A nanobody against ribonuclease HII

Target, ribonuclease HII from a Candidatus Saccharibacteria bacterium: MRLENSLRRDGKLFVCGIDEVGRGCLAGPLVAAAVILPANWRKPLKDSKLLSAQMREELNEYILEKSLASGIGWVDNFDVDELGLTQSVRLAYMRALEDMNSGFSIAVIDGNYNYLDDFEVAQTLIKADQKVSCVAAASIIAKVARDKYMSKQSEIHPEYDFIKNVGYGTKKHREALMNNGLTSLHRKSFCKAFL

Starting nanobody: QVQLQESGGGSVQPGGSLTLSCAASGYTDSIRAMGWFRQAPGKENEGVAAIEIKSGSTTYADSVKGRFTISRDNAKDTVYLRMNSLKPEDTAIYYCASLQVDVRPPFGGLYWGQGTQVTVSS

The site centers on the target's strand residues F14, I36, L68 and A69, with loop residues G11, L13, P38 to N40 and N101 to S105, and helical R8, R9, E98 and D99 nearby. The nanobody meets it with all three CDRs and part of its framework. Numbering runs sequentially along each chain, not by an antibody scheme. Structures and outcomes alike are computed rather than measured, with each shift in binding reflecting how a model rates the predicted interface.

The first design makes the change E52→I in the binder's CDR2, where the glutamate rests against the target's P38, A39 and L68 and hydrogen bonds to the A39 backbone. It is predicted to weaken binding sharply. No reliable pose emerges, so there are no new contacts to read, though isoleucine's side chain cannot supply that hydrogen bond. The starting design remains the current lead.

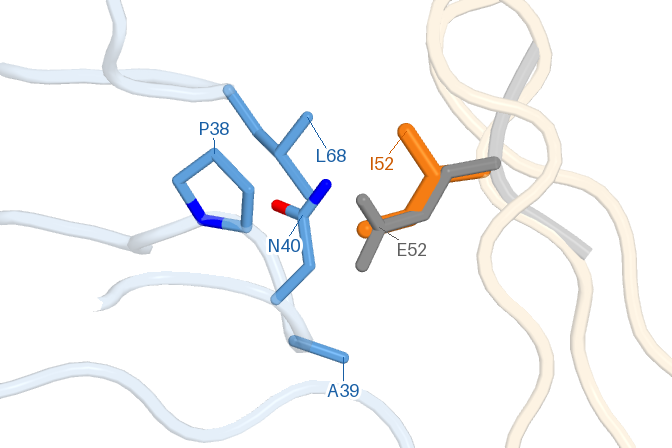
E52→I laid onto the earlier pose near the target's P38, A39, N40 and L68, with the old side chain gray, the new one orange and target residues blue. These views use one predicted model apiece and draw its polar contacts as dashes; a bond that most other predictions lack is treated as absent in the text.

E52→Q replaces the same glutamate with its neutral amide counterpart. This design scores far below the current lead. Glutamine keeps the bond to the target's A39 backbone and the contacts with P38 and L68, losing only the packing on A39. The charge may matter, but the contacts do not explain so large a drop.

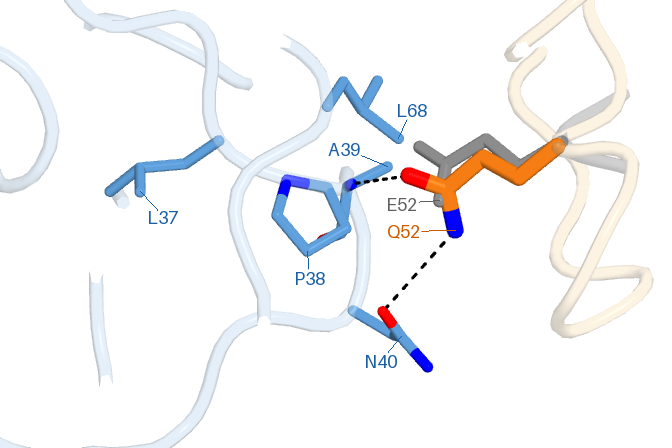
E52→Q beside the target's L37, P38, A39, N40 and L68.

The next design pairs S57→E in CDR2 with L110→K in CDR3. The serine lies against the target's N40, and the leucine against its F14 and G103. Together the changes are expected to reduce affinity. E57 adds a hydrogen bond to N40, but K110 finds no stable partner, and the binder's A33, F37 and A50 lose contacts with the target's L13 or F14, despite gains around its S67 and L68. A charge beside F14 plausibly disturbs the hydrophobic patch, though neither change is tested alone. Both are dropped.

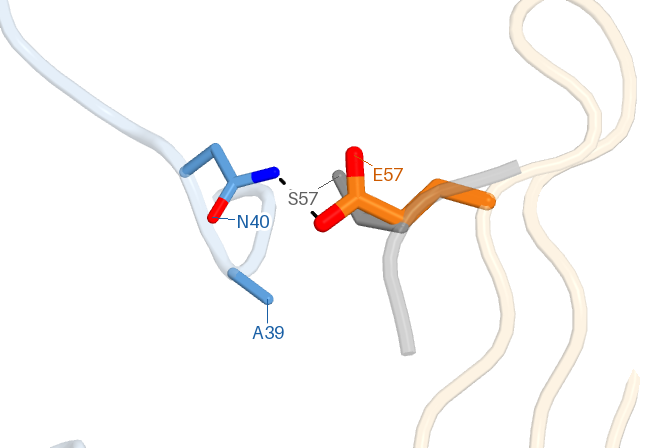
S57→E with the target's A39 and N40.

D102→G and L110→F come together in CDR3. The aspartate only grazes the target's N101, while the leucine sits on F14 and G103. The pair is predicted to strengthen binding, and the current lead now carries both. G102 forms a backbone-to-backbone hydrogen bond with the target's N101, and F110 extends the leucine's contacts to F104. Glycine may let the loop settle closer, and a ring suits a patch of phenylalanines, but this design cannot divide the credit.

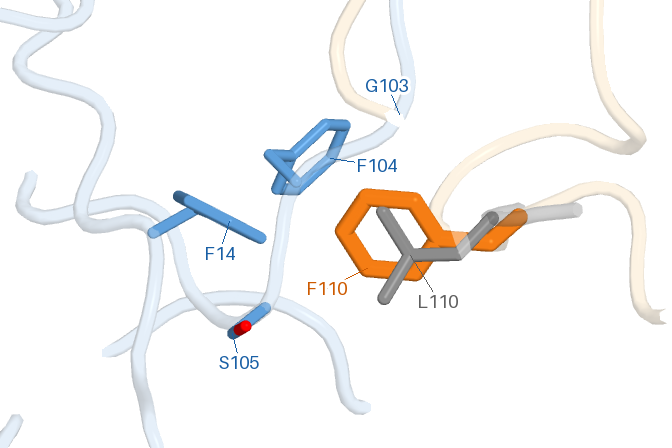
L110→F among the target's F14, G103, F104 and S105.

Also in CDR3, P105→R replaces a proline that leans on the target's S102. The design scores above the current lead and takes its place. R105 hydrogen bonds to both the backbone and side chain of the target's N101, while the binder's G102 gives up its bond there. The exchange probably helps because arginine offers hydrogen bond donors, including a backbone NH, where proline has none.

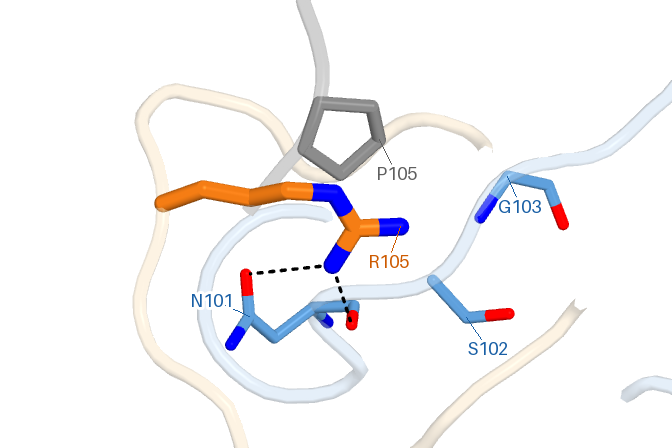
P105→R near the target's N101, S102 and G103, with the old binder laid onto the new pose.

F110→I changes the binder's ring that covers the target's F14, G103 and F104. A large loss of affinity is expected, and the phenylalanine stays. Isoleucine still reaches F14 and F104 but leaves G103, while the binder's L99 and F107 pick up the target's I36 and F119. Hydrophobicity alone seems insufficient here, perhaps because a short, branched side chain covers the patch less well than a flat ring.

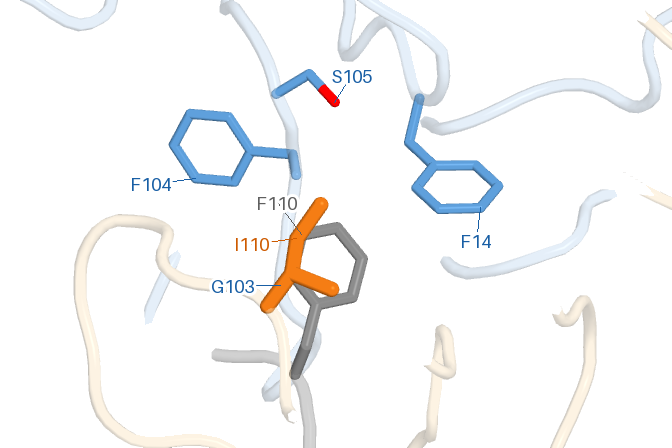
F110→I against the target's F14, G103, F104 and S105.

Next door, G109→L alters a CDR3 glycine whose backbone hydrogen bonds to the backbone of the target's G103. The change is predicted to weaken binding and is not kept. Leucine contacts the target's F104, and the binder's F107 gains F119, but the backbone bond is gone. A side chain probably prevents the two loops from lying so close.

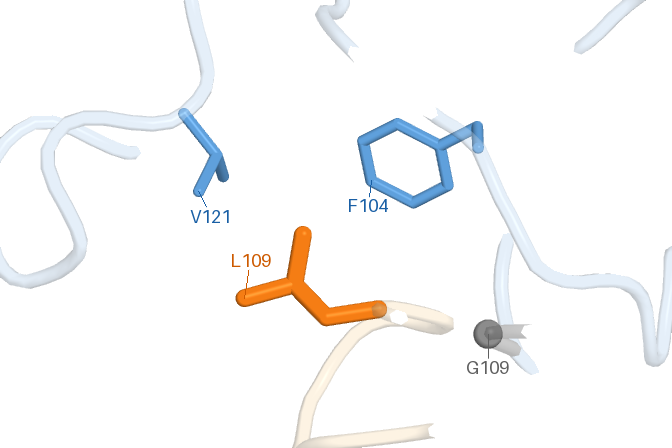
G109→L near the target's F104 and V121, with the old binder laid onto the new pose.

Another design combines R32→K in CDR1 with F110→I. The arginine lies on the target's L68 and hydrogen bonds to its backbone, and the phenylalanine covers F14, G103 and F104. The result scores below the current lead, though less severely than F110→I alone. K32 merely brushes L68. I110 retains the ring's partners this time, and the binder's L99, Q100 and G102 gain contacts along the target's N101 to G103. That resettling may soften the loss, and the shortfall despite retained partners suggests that fit matters at 110. Neither change is kept.

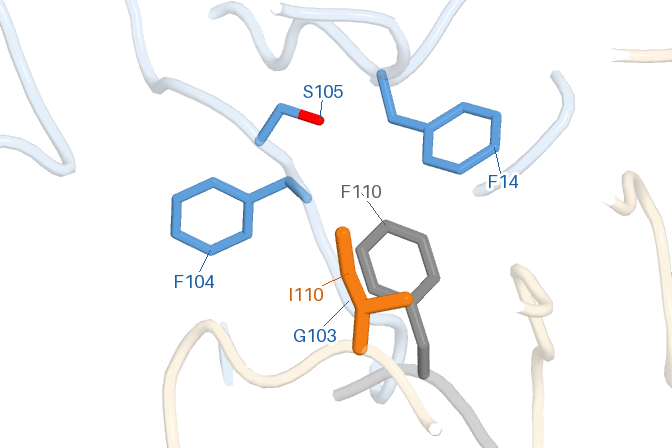
F110→I, made alongside R32→K, with the target's F14, G103, F104 and S105.

L99→I changes a CDR3 leucine that, in the current lead, rests on the target's F14. The design scores about level, so leucine stays. Isoleucine reaches the target's I36 and L68 as well, and the binder's S57 bonds to N40, but its E52 and V101 lose the target's L68 and A69. The gains and losses may cancel, with either aliphatic shape suiting this hydrophobic surface.

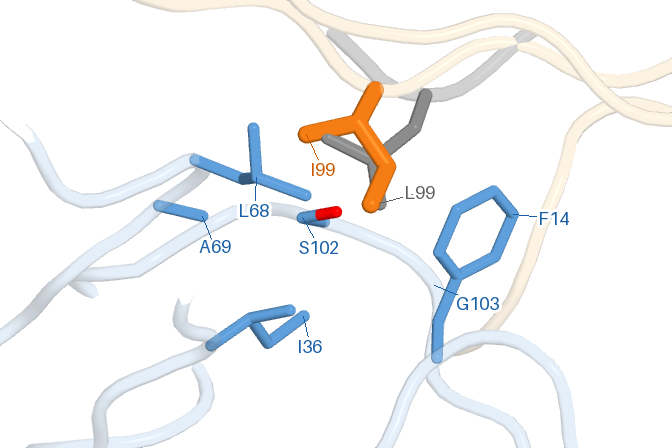
L99→I with the target's F14, I36, L68, A69, S102 and G103.

In CDR2, S55→T enlarges a serine that just skims the target's N40. Predicted binding is essentially unchanged, and the change is not adopted. Threonine makes no lasting contact, which suggests a position at the fringe of the interface.

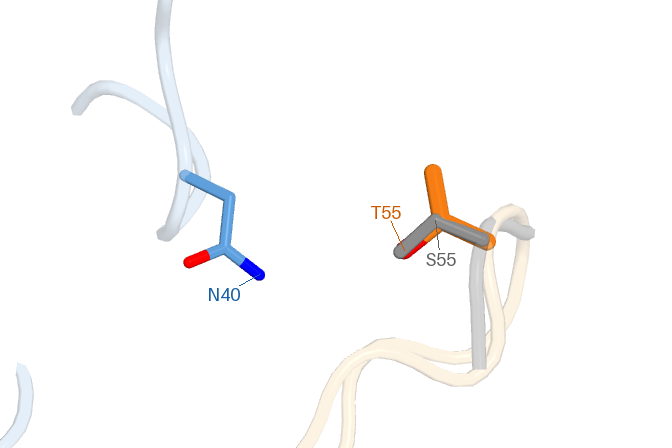
S55→T near the target's N40.

T59→I replaces a CDR2 threonine lying against the target's R8. Affinity is expected to stay about the same, and the current lead stands. Isoleucine keeps R8 and adds A39, but extra nonpolar contact at this edge apparently counts for little.

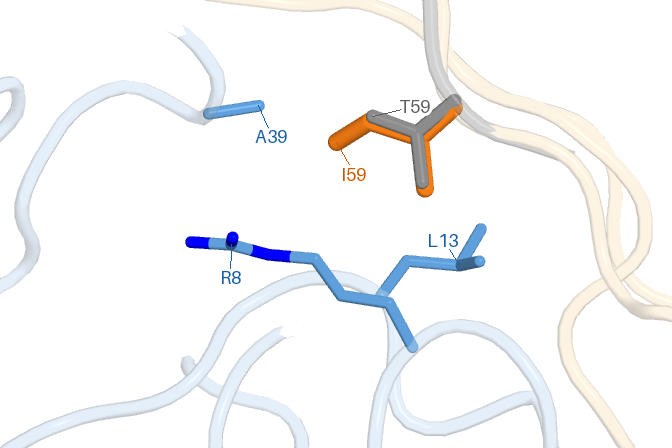
T59→I beside the target's R8, L13 and A39.

G109→Y returns to the binder's glycine that pairs with the target's G103 backbone. This design falls far below the current lead in score. Tyrosine loses the bond and hardly meets G103, and a new contact between the binder's F107 and the target's F104 does not compensate. As with leucine, the likely cause is a lack of room.

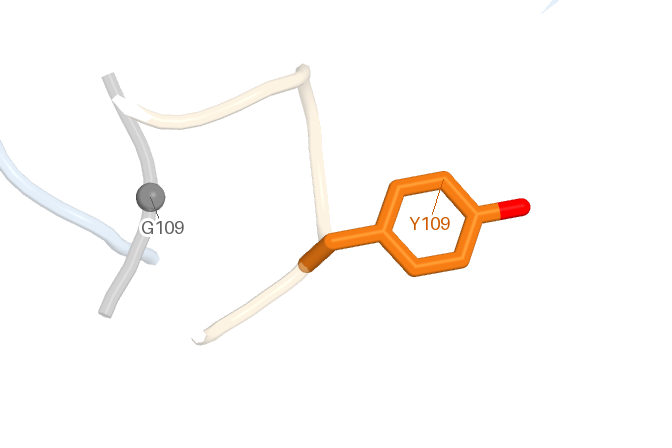
G109→Y with the old binder laid onto the new pose and no target residue close enough to be drawn.

S57→M and G109→F are then made together, replacing a binder serine in light contact with the target's A39 and N40 and the glycine bonded to its G103. The pair is predicted to weaken binding greatly and is dropped. M57 settles against A39 and N40, while F109 loses the backbone bond and only grazes F104. The other results at 109 make that change the likelier cause, although methionine's effect is not isolated.

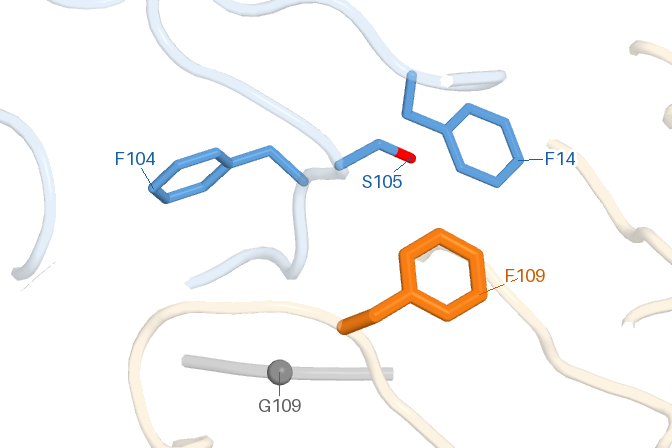
G109→F near the target's F14, F104 and S105, with the old binder laid onto the new pose.

E52→F puts a ring in place of the binder's glutamate, which touches the target's P38 and L68 and bonds to the A39 backbone. It is expected to reduce affinity steeply, so glutamate stays. Phenylalanine contacts the target's F14, P38, A39 and L68 but makes no hydrogen bond. Since glutamine keeps that bond and also scores poorly, the position may need the carboxylate itself.

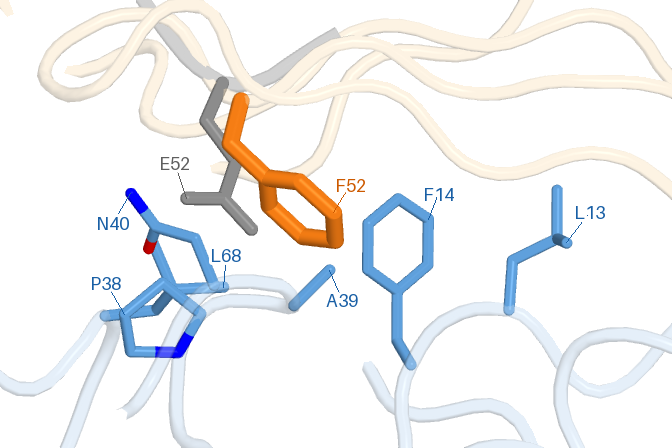
E52→F among the target's L13, F14, P38, A39, N40 and L68.

Q100→T shortens a CDR3 glutamine that lightly touches the target's N101 and S102. The change is predicted to strengthen binding and joins the current lead. Threonine touches those residues just as lightly, but the binder's L99 now reaches the target's I36, and its R104 hydrogen bonds to the target's E98 backbone. The benefit is probably indirect, through the shape of the loop.

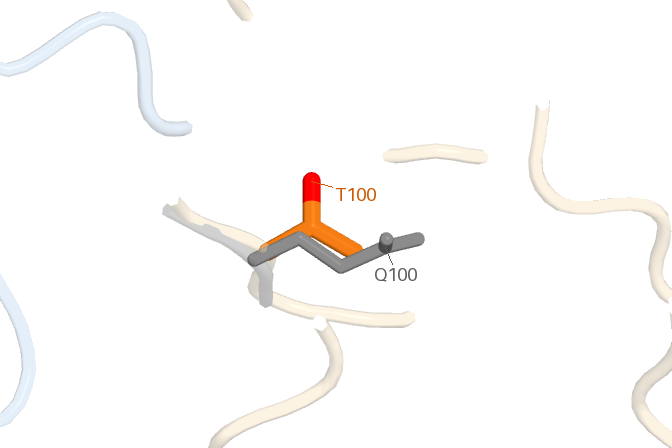
Q100→T, with no target residue close enough to be drawn.

The best design carries Q100→T, D102→G, P105→R and L110→F, all in CDR3. It scores far above the start, and its interface is predicted with confidence.

Final nanobody: QVQLQESGGGSVQPGGSLTLSCAASGYTDSIRAMGWFRQAPGKENEGVAAIEIKSGSTTYADSVKGRFTISRDNAKDTVYLRMNSLKPEDTAIYYCASLTVGVRRPFGGFYWGQGTQVTVSS

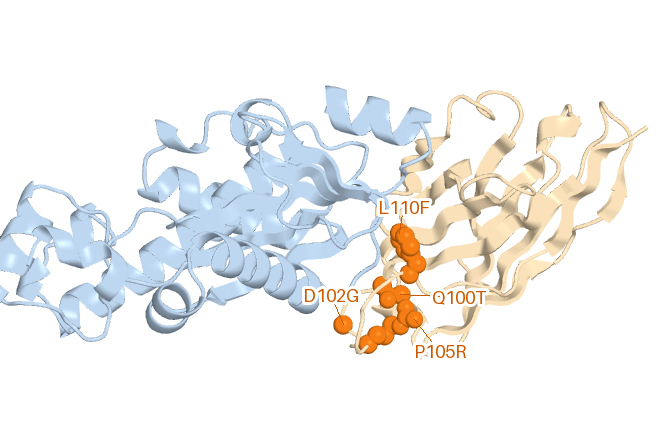
The final complex, with the target pale blue, the binder pale orange and side chains that differ from the start shown as orange spheres.

The predictions favor a binder that covers the target's hydrophobic patch around F14, with phenylalanine at 110 and leucine or isoleucine at 99. The binder's A33, F37 and A50 complete that cover, R32 and V101 lie on the target's L68 and A69, and the framework's G47 and D62 bond to the backbone of its G11 and R9. Of these supporting positions, only 32 is varied, and never alone.

Around the patch, the predictions favor glutamate at binder position 52, facing the target's A39 backbone, and glycine at 109, pairing with its G103. They also favor a CDR3 with T100, G102 and R105, in which R104 and R105 hydrogen bond along the target's E98 to N101. Binder positions 55 and 59 accept the modest changes tried without predicted gain. The changes to avoid are replacing E52, adding a bulky side chain at 109, and putting isoleucine or, probably, lysine at 110.